Scientist: The target is a DUF488 family protein from a Verrucomicrobiaceae bacterium. Its site is mostly helical, with parts of strands and loops, and the design is a 64-residue minibinder.

The target sequence is: MPVHLYRYGTPRQLGEGVRIGVARHAPVGVRREDRARQGWFDSWLPLLAPPDALAADYAERRISAAVFRRGYRAAMEHSAPCRQVIRLLAAFSRTAPVSLGCFCRDEESCHRSILRELVLKNLPPGPHPPEPDAGTVERYASPVCLSAWFENGLL

The starting binder is: HYRREEGEEEEELFDLLIFLYANANDEGGEEILEILLKLFKRYKFKDRSFRRIFRYILRKRREV

Backbone model:
């Protein structure tokens, strides 16, 4: 299975691959280098979190779960950056599985279940990745900081 | 709060792009690079630093 769901802070399971956090907010009080080890995510992608207005409407019961799910799917599909990043996750899943994470306990009422559907819809043709590579997972400890790139003159 | 400040989202997106590209296998890397190039073109390079990162990605692709 190339795309999985997980909940922030849970122990890693075999086959998860790279953990991508898709909630609006990063964990408070956690150093950037500790995020992966503490089970939050290997990389944070708030671009794919629900739009704030949609999330607020759902949280305040102004819309149903069905309306929320439809609105989230539309927001992702009608945003060129979101579509391109979803395609990127789908393309990367041929290297290693991707696990999409949020704080929510219920996966089926969370946006990440819809996001998983969108990523799977964009899978390129060809074989799924083999067994998870522990070296691949270990290499995902944290994203490269762009400020360090600038300061160190990369390129 | 529908969105974050555009600059913060762009920084996280670039961190993700670099992370995925650095960890992709050769065949996955080619597909990711095509998408990376489209995203970089779409966002337009706003300063010298993004251009340097883009050149790093292209140089790494040619390195075999």
């Amino acid at each position: 299975m190339p795309v999985h769901l997980y909940r922030y802070g849970t122990p890693r399971q075999l086959g998860e691959g790279v953990r991508i956090g898709v909630a609006r907010h990063a964990p408070v009080g956690v150093r950037r280098e500790d995020r992966a080890r503490q089970g939050w995510f290997d990389s944070w992608l708030p671009l794919l979190a629900p739009p704030d207005a949609l999330a607020a409407d759902y949280a305040e019961r102004r819309i149903s779960a069905a309306v929320f799910r439809r609105g989230y799917r539309a927001a992702m599909e009608h945003s060129a950056p979101c579509r391109q990043v979803i395609r990127l996750l789908a393309a990367f899943s041929r290297t290693a599985p991707v696990s999409l994470g949020c704080f929510c306990r219920d996966e089926e009422s969370c946006h990440r279940s819809i996001l998983r559907e969108l990523v799977l819809k964009n899978l390129p043709p060809g074989p799924h990745p083999p067994e998870p590579d522990a070296g691949t997972v270990e290499r995902y400890a944290s994203p490269v900081c762009l400020s360090a790139w600038f300061e160190n003159g990369l390129l | 709060h529908y969105r974050r400040e555009e600059g913060e989202e762009e920084e996280e997106l670039f961190d993700l792009l670099i992370f995925l590209y650095a960890n992709a296998n050769d065949e996955g890397g080619e597909e990711i690079l095509e998408i990376l190039l489209k995203l970089f073109k779409r966002y337009k390079f706003k300063d010298r630093s993004f251009r340097r990162i883009f050149r790093y990605i292209l140089r790494k692709r040619r390195e075999v």

Colleague: Every structure and binding outcome here is computed, not measured. The starting binder has no reliably predicted position on the target.

Scientist: The first step makes Glu8Met and Leu16Phe in the binder's first helix. What do they do to the interaction?

Colleague: Neither original residue has contacts we can trust. The pair tightens the predicted interaction and gives the current lead, on which the next step builds. Phe16 rests against target Ile20, Leu45 and Leu89, while Met8 grazes target Arg24. The larger ring plausibly fills a hydrophobic patch, though neither mutation is isolated.

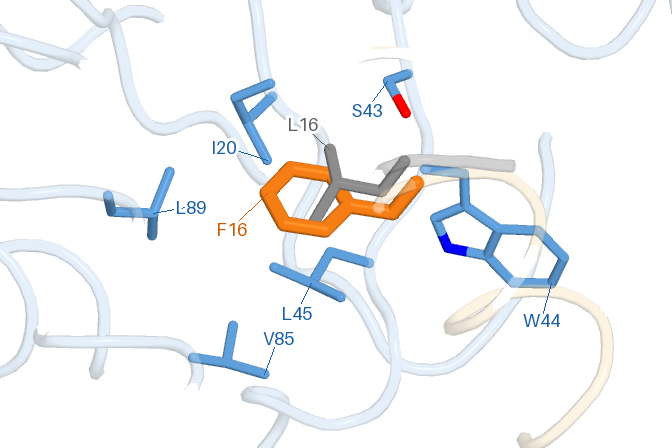
Leu16Phe near target Ile20, Leu45 and Leu89, with the old side chain gray, the new one orange and target residues blue. Only one of the repeated predictions is pictured each time, with dashes for its possible hydrogen bonds; only those that persist from model to model count as bonds in the text.

Scientist: Binder Asp15 forms a salt bridge with target Arg32. Is Asp15Arg tolerated without loss of affinity?

Colleague: Yes, predicted affinity even improves, so it stays. Arg15 lies against Arg32 despite their like charges. The binder shifts, its Tyr2 loses its contacts, and its Glu12 pairs with Arg32, which may compensate for the broken bridge.

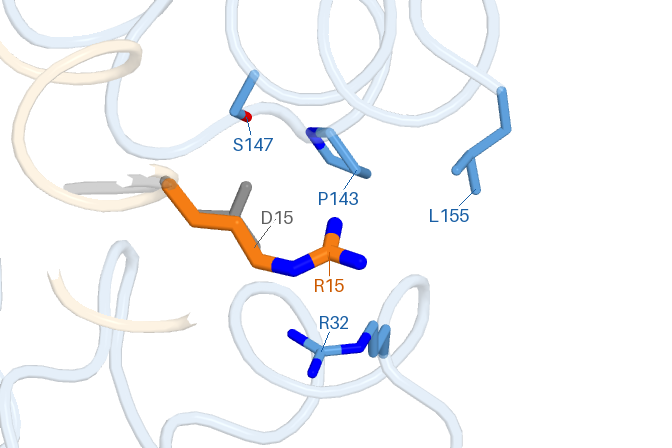
Asp15Arg near target Arg32 and Pro143.

Scientist: In the first helix, Phe16 meets that hydrophobic patch, Phe19 touches target Val18, Asp42 and Ser43, and Asn23 touches target Phe92 and Tyr140. Is the binder improved by Phe16Ile, Phe19Arg and Asn23Val?

Colleague: It appears not; predicted binding is far worse, with no dependable placement. Removing both rings probably strips away important packing. The current lead stands.

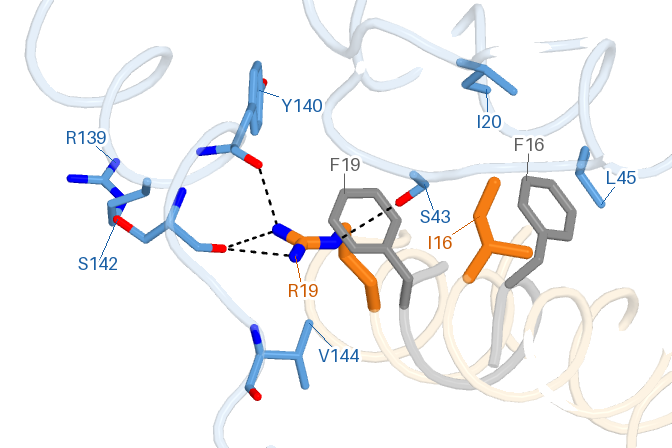
Phe19Arg and Phe16Ile near target Ile20, Leu45 and Tyr140.

Scientist: On the same helix, Leu20 touches target Phe92 and Glu27 has no lasting contact. What do Leu20Ile and Glu27Asp do?

Colleague: They tighten the modelled interaction and are kept. Binder Ile20 reaches target Leu88 as well as Phe92, Phe16 adds target Val85 and Leu88, and Arg15 hydrogen-bonds to the backbone of target Pro143. The helix may sit more snugly.

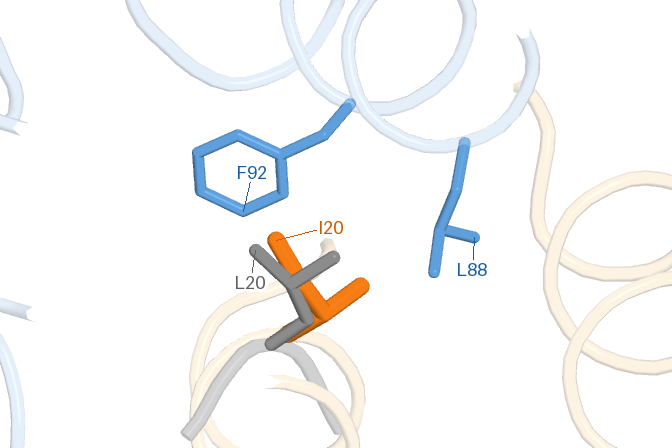
Leu20Ile near target Leu88 and Phe92.

Scientist: Glu5, early in that helix, has no regular target partner. Is Glu5Arg tolerated?

Colleague: Yes, with predicted affinity about unchanged, and it isn't carried forward. Arg5 forms a salt bridge with target Asp52, perhaps barely repaying the cost of taking both charges away from water.

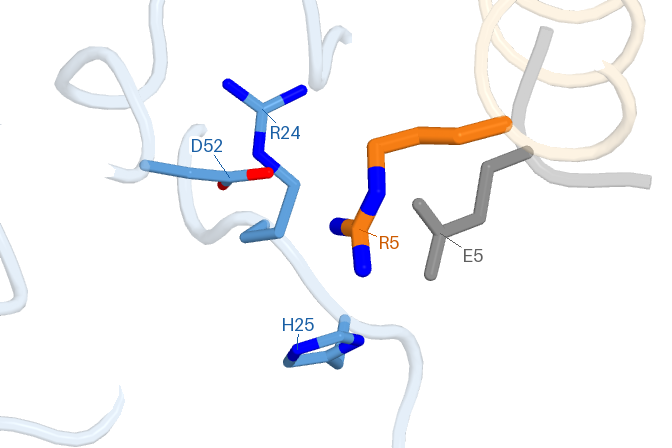
Glu5Arg near target Arg24, His25 and Asp52.

Scientist: Binder Phe16 sits on its patch, and Ile35, in the second helix, touches target Gln84, Arg87 and Leu88. Do Phe16Ile and Ile35Gln improve things?

Colleague: It appears not; modelled binding worsens greatly, placement becomes uncertain, and both are dropped. Phe16Ile is shared with the earlier collapse, suggesting that isoleucine cannot replace the ring, although other mutations accompany it each time.

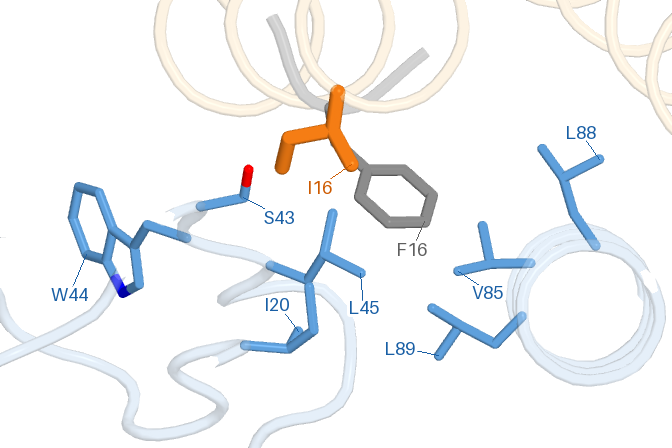
Phe16Ile near target Ile20, Leu45, Val85 and Leu89.

Scientist: Binder Ile20 touches target Leu88 and Phe92. Asn23 meets target Phe92 and Tyr140 and hydrogen-bonds to the Ala141 backbone. What do Ile20Leu and Asn23Met do?

Colleague: They loosen the predicted interaction and aren't kept. Both new residues touch only Phe92, and the contacts recently gained by binder Arg15 and Phe16 disappear. The snugger fit seems undone, through either mutation or both.

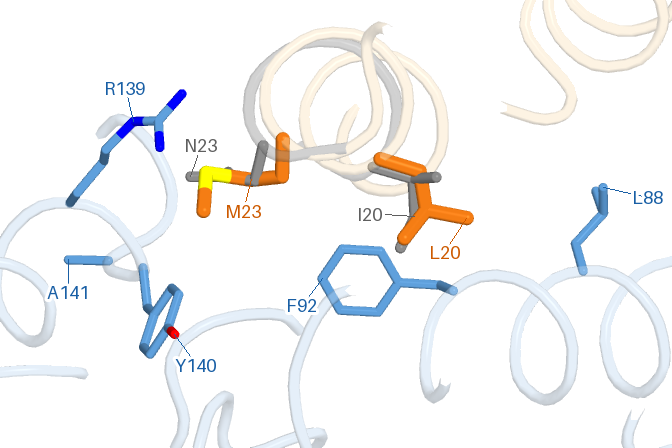
Asn23Met and Ile20Leu near target Leu88, Phe92 and Tyr140.

Scientist: Binder Glu9 pairs with target Arg24 and touches Pro46, Ala22 touches target Trp149, and Ile35 meets target Gln84, Arg87 and Leu88. Are Glu9Ile, Ala22Glu and Ile35Arg tolerated?

Colleague: Yes, and expected affinity rises, making this the current lead. Ile9 lies against target Pro46 and Leu47, Glu22 hydrogen-bonds to target Trp149, and Arg35 touches target Leu88 and the like-charged Arg87. The binder shifts, bringing its Ile18 to target Val144 and its Tyr21 to Trp149. Added hydrophobic packing may explain the joint gain.

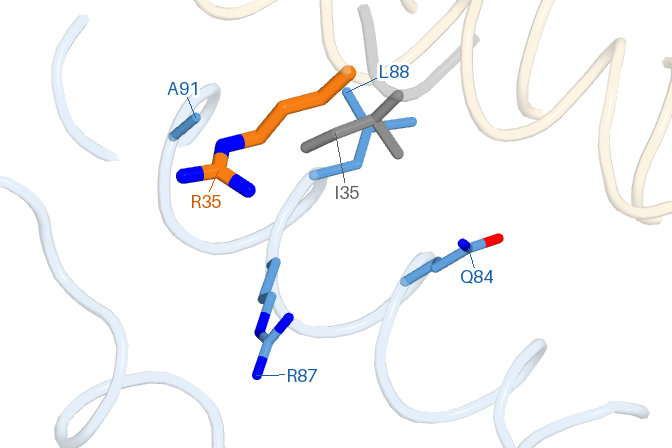
Ile35Arg near target Gln84, Arg87 and Leu88.

Scientist: In the second helix, Ile32 touches target Ala91 and Phe92, and Leu36 touches target Leu88. Ser49, in the third, meets target Phe150. Is the binder improved by Ile32Ala, Leu36Ile and Ser49Ala?

Colleague: Apparently not; predicted binding falls sharply, so they are discarded. Ile36 and Ala49 keep those partners, but Ala32 only brushes Leu88 and Ala91. Lost bulk at position 32 is a plausible cause.

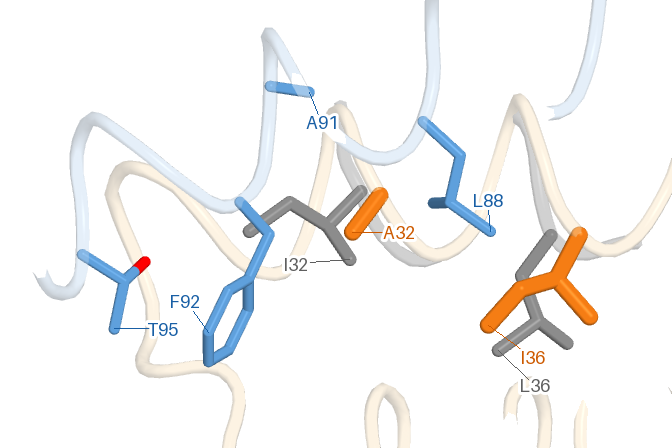
Ile32Ala and Leu36Ile near target Leu88, Ala91 and Phe92.

Scientist: Asn25 in the first helix has no lasting contact, and Lys38 in the second grazes target Gln84. What do Asn25Lys and Lys38Asn do?

Colleague: They greatly loosen the computed interaction and are dropped. Their own contacts are unchanged and don't explain it. Binder Tyr21 and Tyr56 both leave target Trp149, so the effect may be indirect.

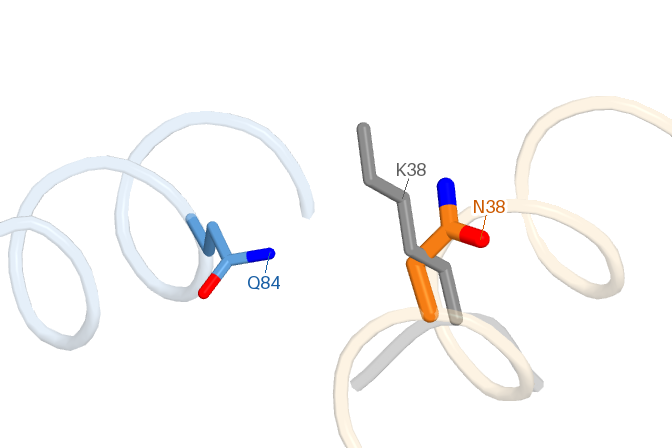
Lys38Asn near target Gln84.

Scientist: Ala24 in the first helix also lacks a regular partner, while Lys38 grazes target Gln84. Are Ala24Gln and Lys38His tolerated?

Colleague: No, much predicted affinity is lost, and the current lead stays. Gln24 reaches target Phe92, while His38 holds no contact. The binder moves, gaining contacts elsewhere but pulling its Arg15 and Ile18 from target Val144, possibly a poor exchange.

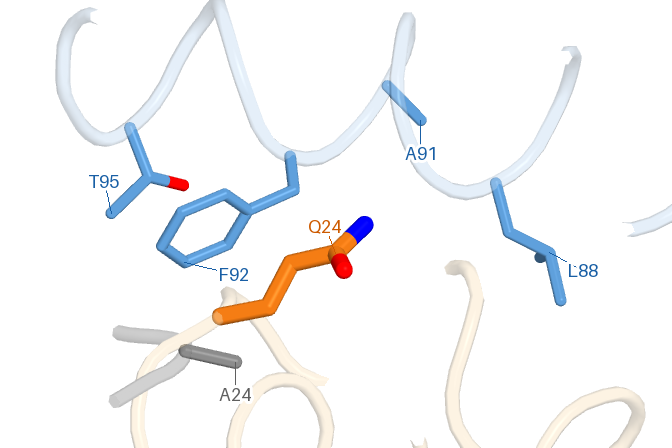
Ala24Gln near target Ala91, Phe92 and Thr95.

Scientist: Tyr56, in the third helix, lies against target Trp149, Asn152 and Gly153. Does Tyr56Arg improve the binder?

Colleague: It appears not; modelled binding is far weaker, so tyrosine stays. Arg56 finds no stable partner, and the first helix loses contacts with target Val144 and Leu146. This lone mutation suggests that the flat ring helps hold that whole target segment against the binder.

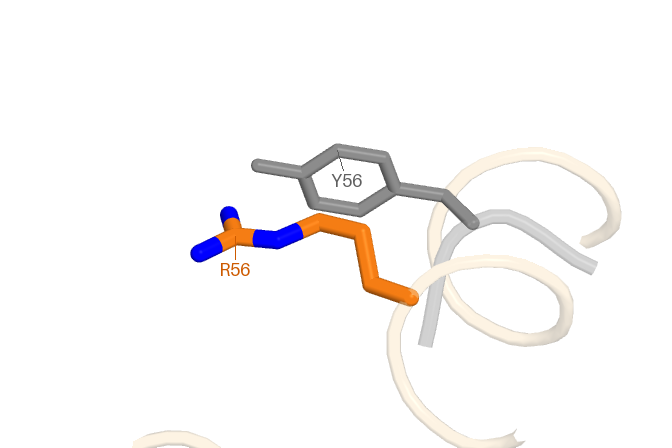
Tyr56Arg, with the old binder laid onto the new pose and no target residue near enough to draw.

Scientist: What about Ala24Val with Ser49Ala? Binder Ala24 has no steady partner, and Ser49 touches target Phe150.

Colleague: They loosen the predicted interaction and aren't retained. Neither new residue holds a contact, binder Arg52 leaves target Leu154, and Tyr56 leaves target Asn152. The third helix may be less well seated.

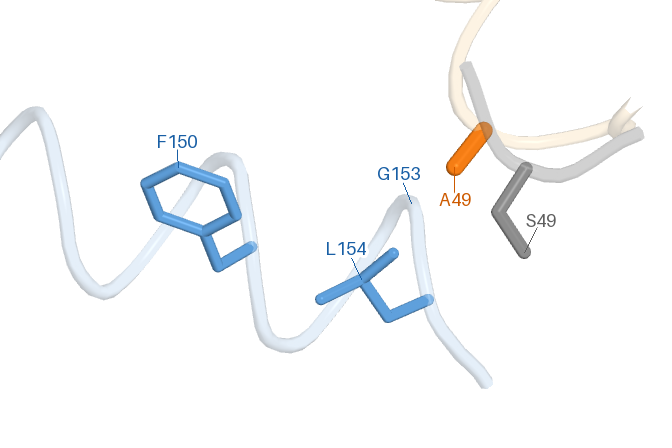
Ser49Ala near target Phe150, Gly153 and Leu154.

Scientist: Binder Phe16 now touches target Leu45 and Leu89, Glu22 hydrogen-bonds to target Trp149, and Arg35 meets target Arg87 and Leu88. Are Phe16His, Glu22Leu and Arg35Asp tolerated?

Colleague: No, expected affinity drops steeply and no reliable placement remains, so none is kept. Histidine is aromatic but more polar, and probably suits the leucines poorly. The other mutations may contribute.

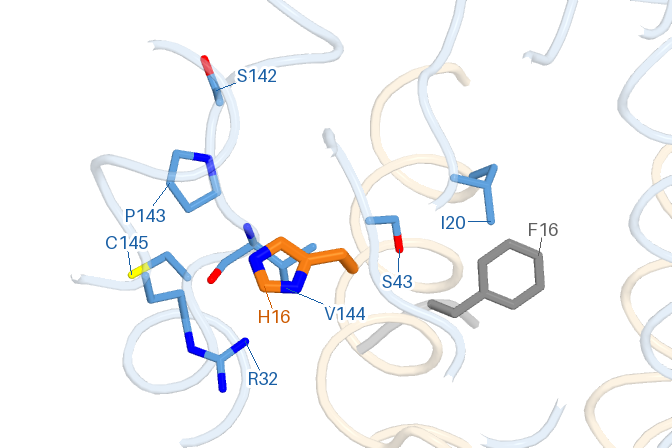
Phe16His, laid onto the earlier design's pose, with target Ile20, Arg32, Ser43 and Val144.

Scientist: Binder Ile9 touches target Pro46 and Leu47, and Phe19 touches target Val18, Phe92 and Tyr140. Do Ile9Asp and Phe19Arg help?

Colleague: It appears not; predicted binding worsens, and both are dropped. Asp9 retains only Pro46. Arg19 hydrogen-bonds to target Ser43 and the backbones of Asp42, Tyr140 and Ser142, but these bonds seemingly cannot make up for the lost hydrophobic packing.

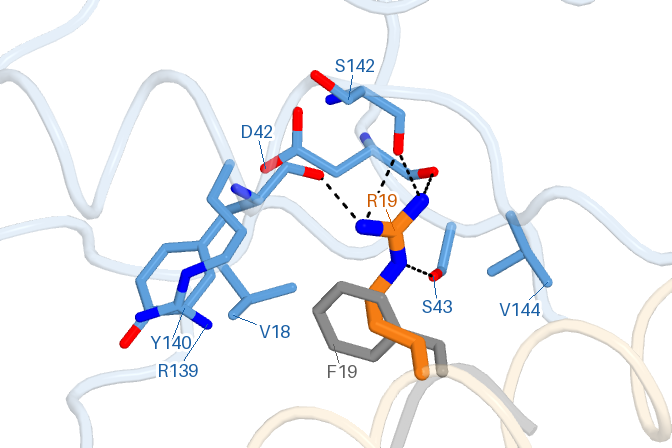
Phe19Arg near target Val18, Asp42, Ser43 and Tyr140.

Scientist: Binder Arg15 touches target Arg32 and Leu146 and hydrogen-bonds to the Val144 backbone. Ile53, in the third helix, touches target Trp149 and Phe150. What do Arg15Asp and Ile53Tyr do?

Colleague: They loosen the modelled interaction severely and are discarded. Asp15 regains its bridge to Arg32, and Tyr53 adds target Leu146 and Leu155, but binder Ile18 and Tyr21 leave Trp149. Reversing an earlier gain probably hurts, and the bulky tyrosine may also displace its neighbours.

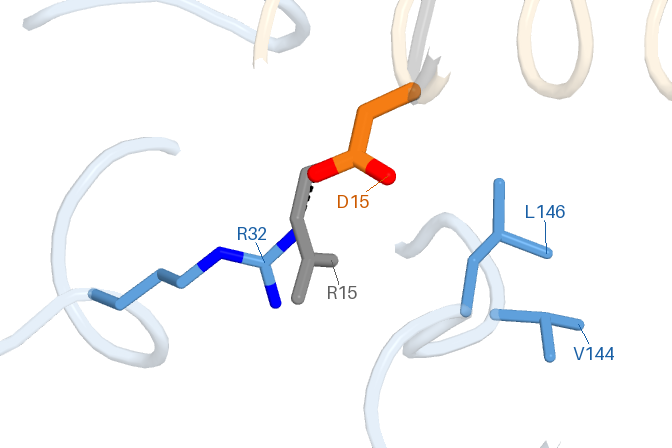
Arg15Asp near target Arg32, Val144 and Leu146.

Scientist: Binder Asn23 touches target Phe92 and Tyr140 and now hydrogen-bonds to Arg139. Gly29, in a binder loop, has no lasting contact. Are Asn23Met and Gly29Asp tolerated?

Colleague: Yes, predicted affinity even improves, and this becomes the current lead. Met23 lies along target Arg139 and Tyr140, Asp29 brushes target Thr95, and binder Asp26 gains a salt bridge with Arg139, which may help. Met23 also appears in the earlier setback with Ile20Leu, so any benefit from it seems to depend on context.

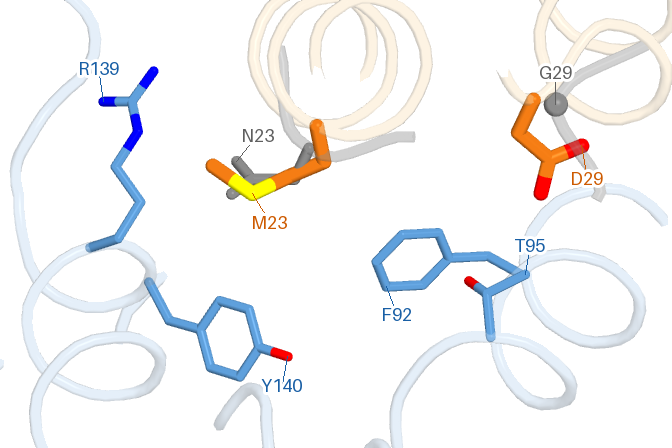
Asn23Met and Gly29Asp near target Thr95, Arg139 and Tyr140.

Scientist: In the first helix, Glu11 pairs with target Arg32, and Ile20 touches target Phe92. Is the binder improved by Glu11Leu and Ile20Leu?

Colleague: It appears not; computed binding hardly changes, so neither is adopted. Leu11 grazes target Leu146, and Leu20 touches target Leu88 and Phe92. Extra packing may offset lost salt bridges, including those of binder Glu11 and Asp26.

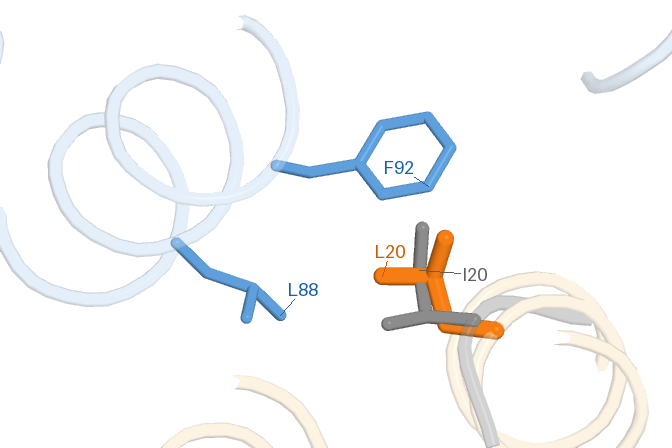
Ile20Leu near target Leu88 and Phe92.

Scientist: Neither Ala24 in the first helix nor Arg61 in the third has a regular target partner. What do Ala24Val and Arg61Leu do?

Colleague: Nothing notable; the predicted interaction holds, and the current lead stays. Val24 reaches target Phe92, apparently for little net gain, while Leu61 finds no partner. Tolerance of Val24 here hints that Ser49Ala drives their earlier joint loss, though the background differs.

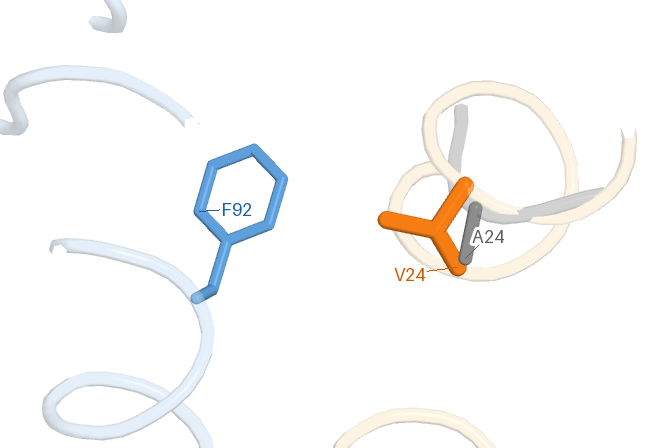
Ala24Val near target Phe92.

Scientist: Which design is best overall?

Colleague: The one carrying Glu8Met, Glu9Ile, Asp15Arg, Leu16Phe, Leu20Ile, Ala22Glu, Asn23Met, Glu27Asp, Gly29Asp and Ile35Arg. It is predicted to bind far better than the start, with a confidently modelled interface.

Its sequence is: HYRREEGMIEEELFRFLIFIYEMANDDGDEEILERLLKLFKRYKFKDRSFRRIFRYILRKRREV

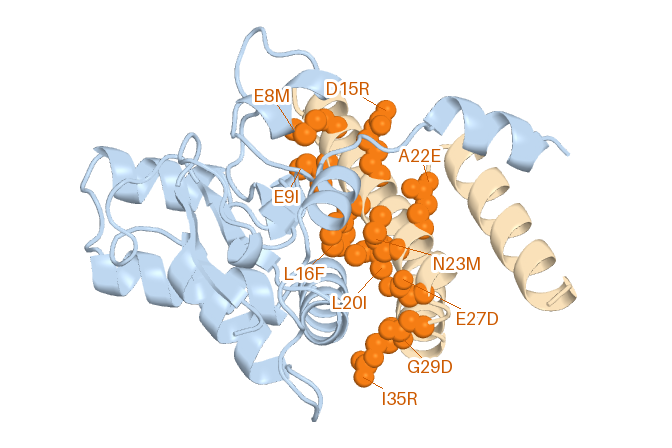
The whole final complex, with the target pale blue, the binder pale orange and side chains that differ from the start as orange spheres.

Scientist: So what does this target want from a binder?

Colleague: The predictions favor a hydrophobic face on the first helix: Phe16 against target Ile20 and Leu45, Phe19 against target Val18 and Tyr140, Ile9 against target Pro46 and Leu47, and an aliphatic residue at 20 against target Phe92. The second helix extends this with Ile32 on target Ala91 and Phe92. Target Trp149 is best surrounded, by binder Ile18, Tyr21, Ile53 and Tyr56, with a hydrogen bond from Glu22.

Single mutations give the clearest preferences: tyrosine over arginine at binder position 56, and arginine over aspartate at 15, with nearby glutamates pairing with target Arg32. The other preferences rest on combined mutations and contacts. The predictions discourage replacing Phe16, putting charges at both 9 and 19, shrinking Ile32, or gaining a salt bridge or hydrogen bond at the expense of packing around target Val144 and Trp149.